# Substitutions at the interface between a minibinder and CheW

A proline set within a β-strand, amid valines and leucines, marked the site addressed on the bacterial chemotaxis protein CheW. All structures were computed rather than measured, and each effect on binding was a prediction drawn from the modelled interface.

Target sequence: MSVAAITETTQYLTFKLATEVFALDITKVREVLDFTAVTKVPRTPDFMRGVINLRGSVVPVVDMRLKFNMSRTEQTVNTCIIITEINLDGDKVVLGALADSVQEVIDLEPGQIEPAPRIGTRLNTEFIKGMGKRDDQFIIILEIDRIFSTEELIEVHEAKATAA

Starting 71-residue minibinder: SNALELTREEFLMFMFIFMFMLMGFRMELERLEESGEATLESYMRAFEEFLEFFEEYVEEFEKFMREKRNQ

The binder's first helix laid F16, I17 and F20 against that proline, target P60, while its second helix reached the target loops carrying R43 and G56. Each design was made from the best design so far and compared with it. Substituted positions always refer to the binder.

## The target's helix and strands

The first design changed M to R at position 19, where methionine had rested against target L88, L153 and I154. Set against the starting design, it was predicted to be a far weaker binder. No reliable pose emerged, plausibly because a charged group suited this nonpolar patch poorly.

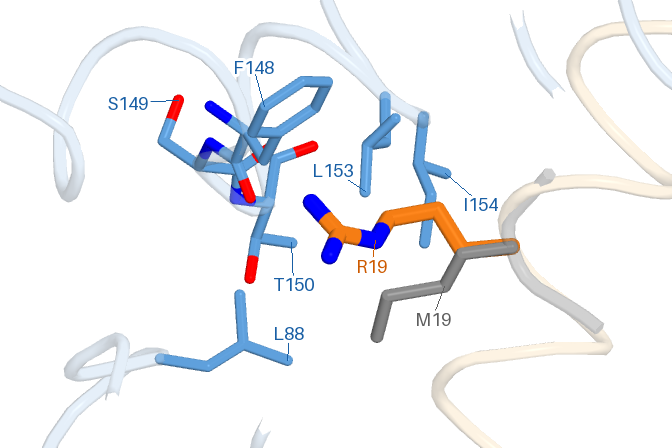
M to R at position 19 near target L88, L153 and I154, with the variant laid onto the earlier pose (old side chain gray, new one orange, target residues blue). In every panel, a dashed line is a polar contact in that particular model; some don't hold up in repeat predictions, and the text doesn't count them.

The next design combined I to V at position 17 with F to I at position 64. Binder I17 had touched target V41, V51, V58 and P60, and binder F64, in the second helix, had met target N53 and V58. The pair was predicted to bind much more tightly and was carried forward. The valine kept target V51 and P60, the isoleucine added target G56, and binder M13 shifted from target S57 and V58 to V59, V93 and V94. Smaller side chains may have let the helices settle differently, although neither substitution was isolated.

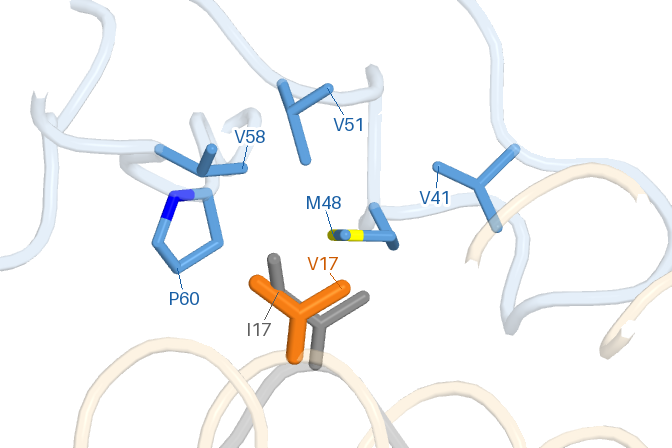
I to V at position 17, with target V41, V51, V58 and P60.

On this background, M to R at position 19 replaced a methionine contacting target L88, T150, L153 and I154. The computed verdict was impaired binding. Arginine retained only target L88, suggesting that the nonpolar methionine was what engaged the target's helix here.

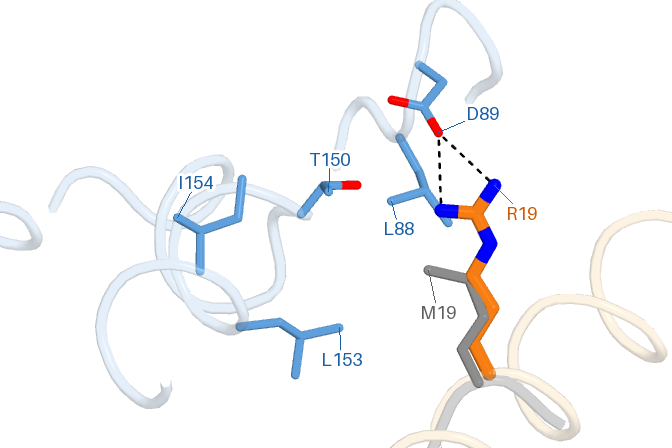
M to R at position 19, with target L88, T150, L153 and I154.

M to Q at position 13 altered a first-helix residue lying against target V59, V93 and V94. This variant was modelled as a stronger binder and became the best design so far. Glutamine stayed against target V93 and V94 and formed hydrogen bonds to the backbone of V58 and V94. Its amide probably satisfied polar groups on these strands that methionine could only cover.

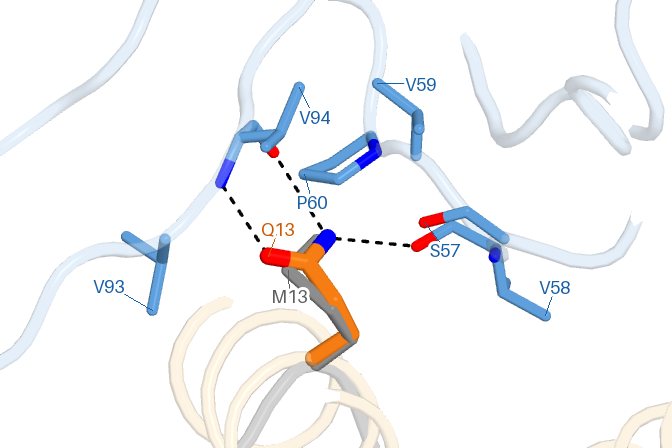
M to Q at position 13, with target V58, V59, V93 and V94.

## The loops bordering the site

M to E at position 65 changed a second-helix residue that only grazed target G56 and V58. Taken alone, it was expected to bind less tightly. Glutamate still brushed target G56, while binder Q13 lost its contact with target V93. These small shifts did not clearly explain the result.

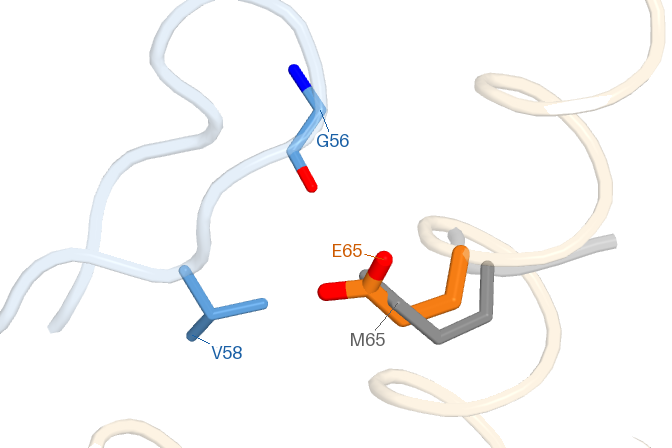
M to E at position 65, with target G56 and V58.

L to I at position 12 exchanged isomers beside the target's D91, on which the leucine had leaned. The predicted verdict was essentially no change, and leucine was kept. Isoleucine made the same contact, so the branching of this side chain apparently mattered little.

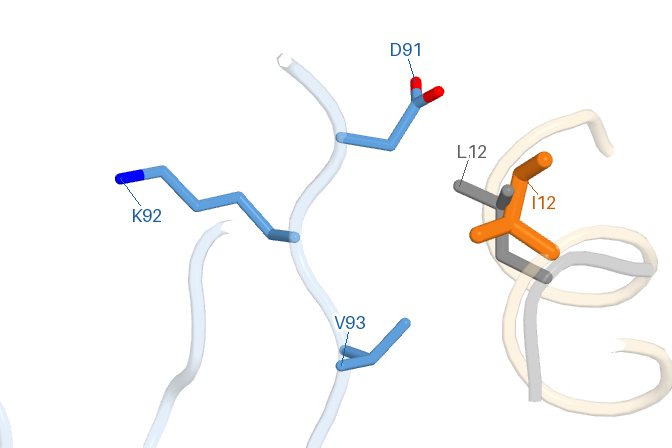
L to I at position 12, with target D91, K92 and V93.

F to G at position 53 removed a second-helix ring that had lain on target P42 and R43. The variant was predicted to be a stronger binder and was carried forward. Glycine hardly reached the loop, but binder V17, E49 and E56 gained packing against target V41, R43 and P42, respectively. A salt bridge from binder E28 to target R43 was lost, as was the contact of binder I64 with target G56. The ring may have held its neighbours away from the loop.

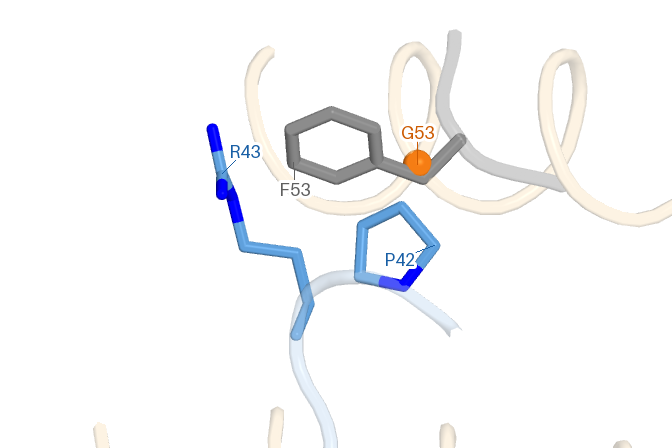
F to G at position 53, with target P42 and R43.

R to K at position 26 was paired with G to W at position 53. The arginine had contacted target E155, and the glycine had skimmed target P42 and R43. Together they were predicted to bind far less tightly. Lysine moved to target V156 and tryptophan covered P42 and R43, while binder Q13, V17 and M21 lost target V93, V41 and T44, respectively. Renewed bulk at position 53 was a plausible cause, but its effect was not separated from that of the lysine.

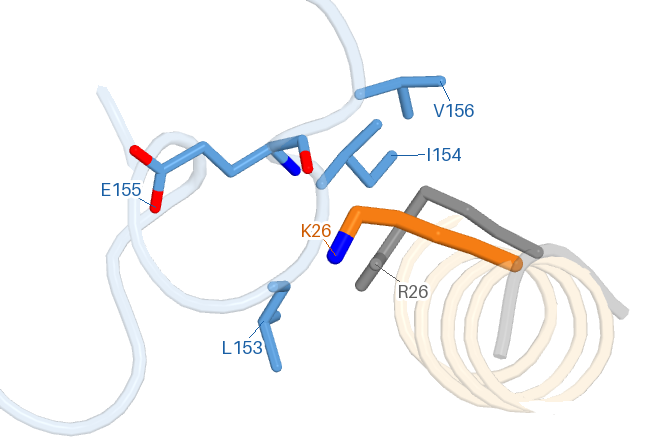
R to K at position 26, with target E155 and V156.

## The flanks of the binder's helices

Q to F at position 13 accompanied Y to M at position 57. The glutamine had hydrogen-bonded to the backbone of target V58 and V94, and the tyrosine had rested on target V41. The computed verdict was severe impairment. The binder could not be placed with confidence. A phenyl ring cannot replace the amide's hydrogen bonds, though either substitution could have been responsible.

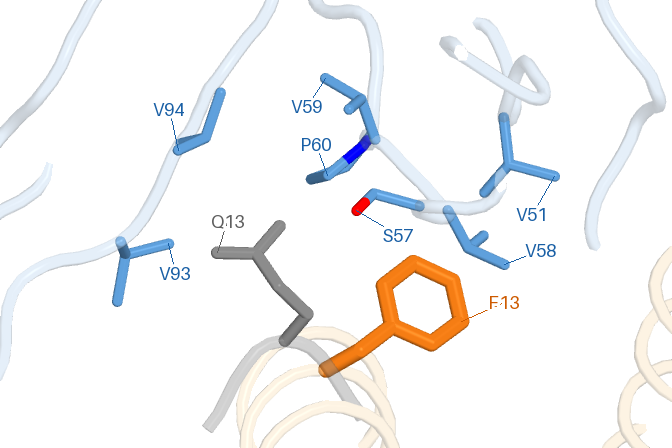
Q to F at position 13, with target V58, P60, V93 and V94.

R to M at position 26 removed the charge from a side chain lying against target E155. Set against the best design so far, the variant was modelled as a roughly equivalent binder, and arginine remained. Methionine made only glancing contact with target I154, suggesting that the contact with E155 had contributed little.

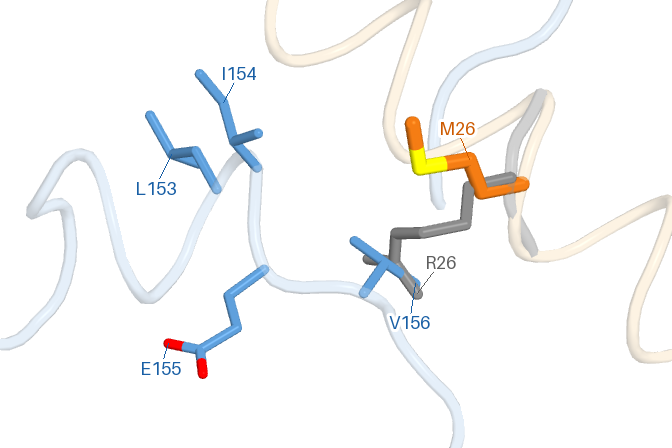
R to M at position 26, with target I154 and E155.

Y to K at position 57 and K to L at position 68 changed second-helix residues that had touched target V41 and G56, respectively. This design was expected to bind much less tightly. Both contacts persisted, and the new lysine hydrogen-bonded to the backbone of target K40, but binder V17, E56 and I64 lost target V41, P42 and V58. The new bond apparently did not repay the lost packing, which could not be assigned to either substitution alone.

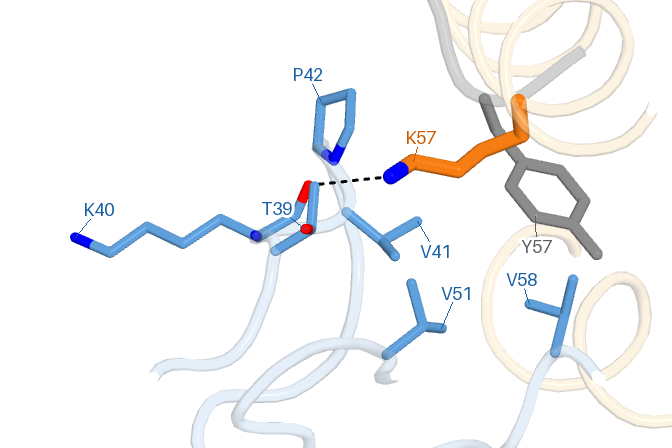
Y to K at position 57, with target K40, V41 and P42.

## The hydrophobic centre and its surroundings

G to L at position 24 added a side chain where the first helix had passed lightly over target R43, T44 and P45. The predicted verdict was a large impairment. Leucine reached target P45, F47 and M48, and binder R26 gained a salt bridge to target E152. However, binder V17 lost target V41 and V51, and binder Q13 lost target V93. The leucine probably acted as a wedge, displacing the helix from its seat.

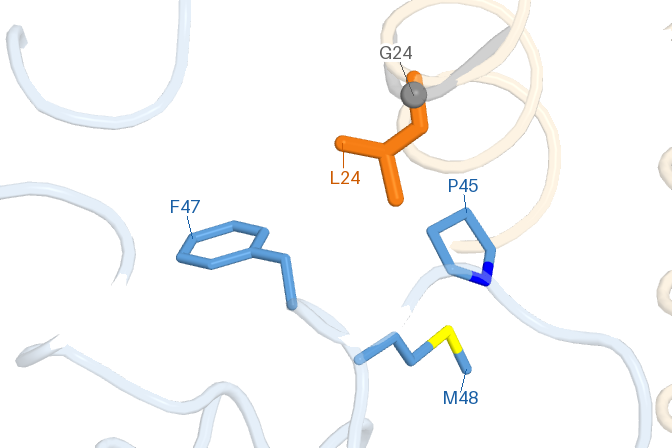
G to L at position 24 near target P45, F47 and M48, with the old binder laid onto the new pose.

F to W at position 16 enlarged a ring nestled among target P60, L88, V93, L95 and L153. The variant was computed to be about an equivalent binder, and phenylalanine was retained. Tryptophan kept those contacts, added target I86 and F148, and hydrogen-bonded to the backbone of V94. The pocket seemed to accommodate the larger ring without rewarding it.

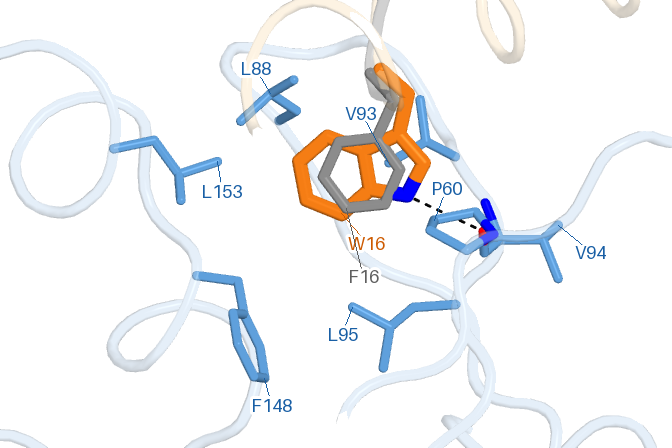
F to W at position 16, with target P60, L88, V94, F148 and L153.

Q to K at position 13 came with E to R at position 49. The glutamine had bridged the backbone of target V58 and V94, and the glutamate had lain against target R43. The pair was predicted to bind far less tightly. No dependable arrangement of the complex resulted. Burial of the lysine's charge and repulsion between the new arginine and target R43 were both possible causes.

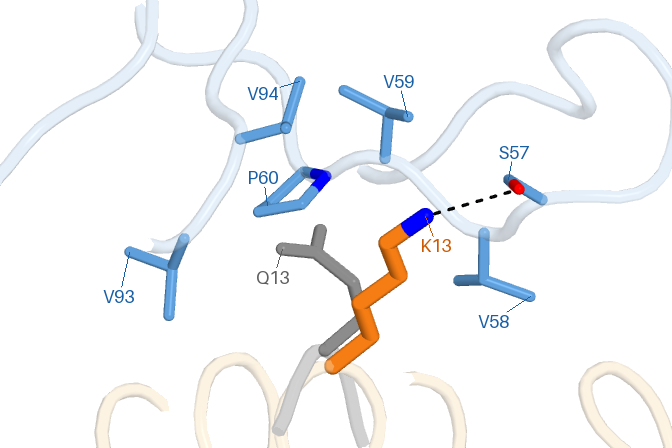
Q to K at position 13, with target V58, V93 and V94.

F to V at position 16 shrank the side chain surrounded by target P60, L88, V93, L95 and L153. The modelled verdict was impairment. Valine reached only target V93, which binder Q13 no longer touched, and binder M19 lost target L88 and T150. Given that tryptophan had been tolerated, the pocket appeared to need a large side chain to fill it.

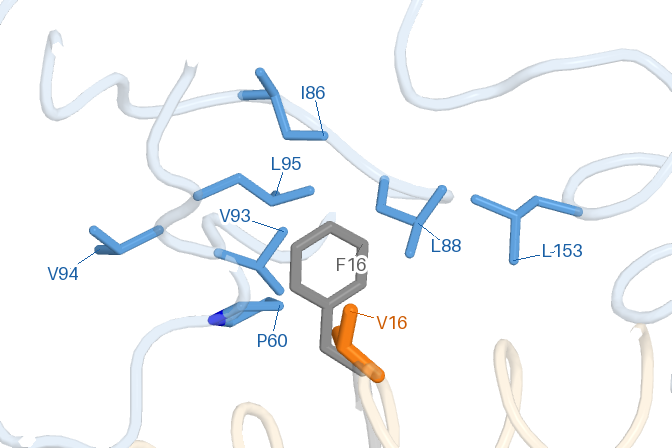
F to V at position 16, with target P60, L88, V93, L95 and L153.

E to V at position 52 changed a second-helix residue with no persistent contact with the target. Against the best design so far, it was predicted to be a comparable binder and was not adopted. Valine likewise made no lasting contact, which probably explained the indifference.

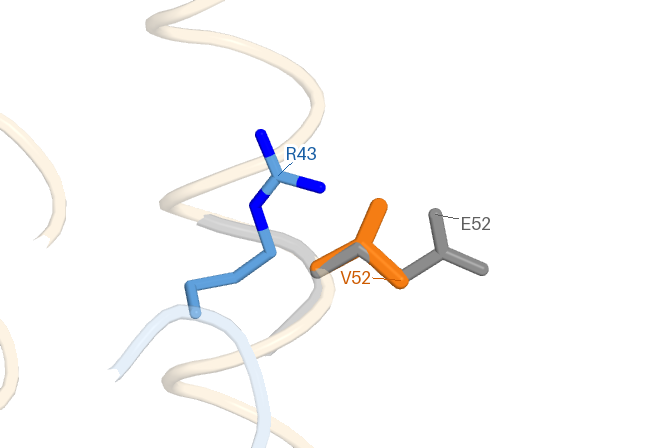
E to V at position 52, with target R43.

Q to L at position 13 was joined by M to I at position 19. The glutamine had bonded to the backbone of target V58 and V94, while the methionine had spanned target L88, T150, L153 and I154. The combination was expected to bind much less tightly. Leucine merely brushed target S57, V58 and V94, and isoleucine retained only target L153. Lost hydrogen bonds and shorter reach may both have contributed.

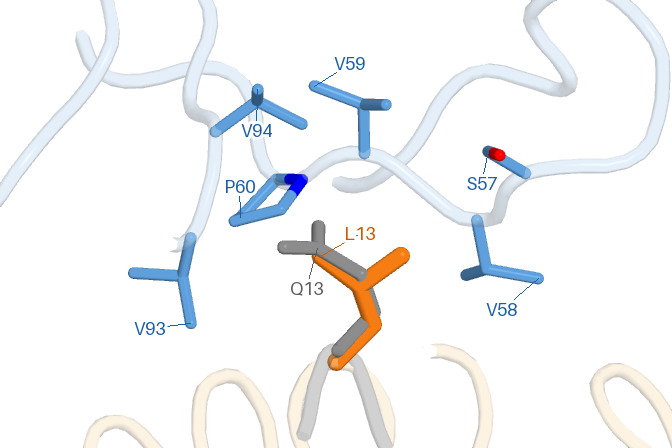
Q to L at position 13, with target S57, V58 and V94.

Q to W at position 13 was combined with R to K at position 26. The glutamine had engaged target V58, V93 and V94, and the arginine had met target E155. The computed verdict was weaker binding. Tryptophan lay against target G56, S57 and V58 without the former hydrogen bonds, while lysine bonded to the backbone of target E155. Losing the amide was a plausible explanation, although neither substitution was examined alone.

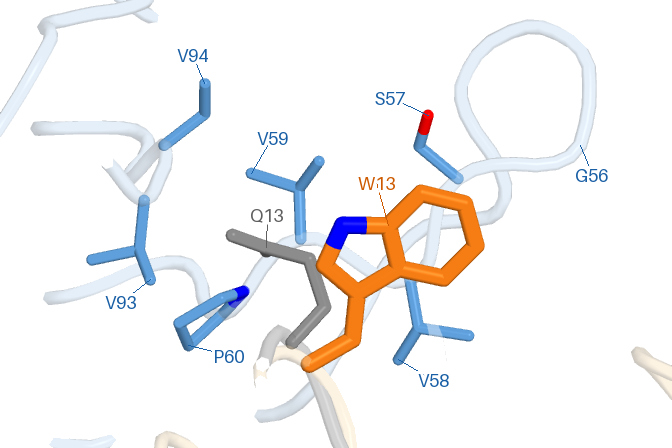
Q to W at position 13, with target G56, S57, V58 and V94.

## The interface as a whole

The best design overall carried M to Q at position 13, I to V at position 17, F to G at position 53 and F to I at position 64. Its interface was modelled with confidence, and it was predicted to bind far more strongly than the starting design.

Final sequence: SNALELTREEFLQFMFVFMFMLMGFRMELERLEESGEATLESYMRAFEEFLEGFEEYVEEFEKIMREKRNQ

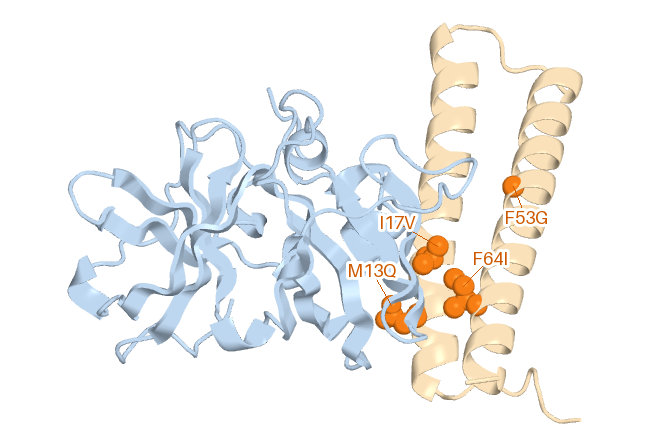
The whole final complex, with the target in pale blue, the binder in pale orange and the side chains that differ from the start as orange spheres.

The predictions favored a hydrophobic first-helix face, with a large aromatic ring at position 16 beside target P60 and a long, nonpolar methionine at position 19 bridging target L88 and the target's helix. Binder F20, M21, M23 and M27 extended this face, and binder R8 formed a salt bridge with target D91, although none of these was varied. Within the nonpolar surface, glutamine was favored at position 13, where it could hydrogen-bond to the backbone of target V58 and V94.

Elsewhere the predictions favored modest size: valine at position 17 together with isoleucine at position 64, and glycine at positions 24 and 53, facing the target loop from P42 to P45. Tyrosine remained at position 57 against target V41, though its replacements were examined only alongside other substitutions. Positions 12, 26 and 52 tolerated the single substitutions tried. The predictions argued against arginine at position 19, glutamate at position 65, a small side chain at position 16 and bulk against the P42 loop, where new local contacts tended to come at the expense of packing elsewhere.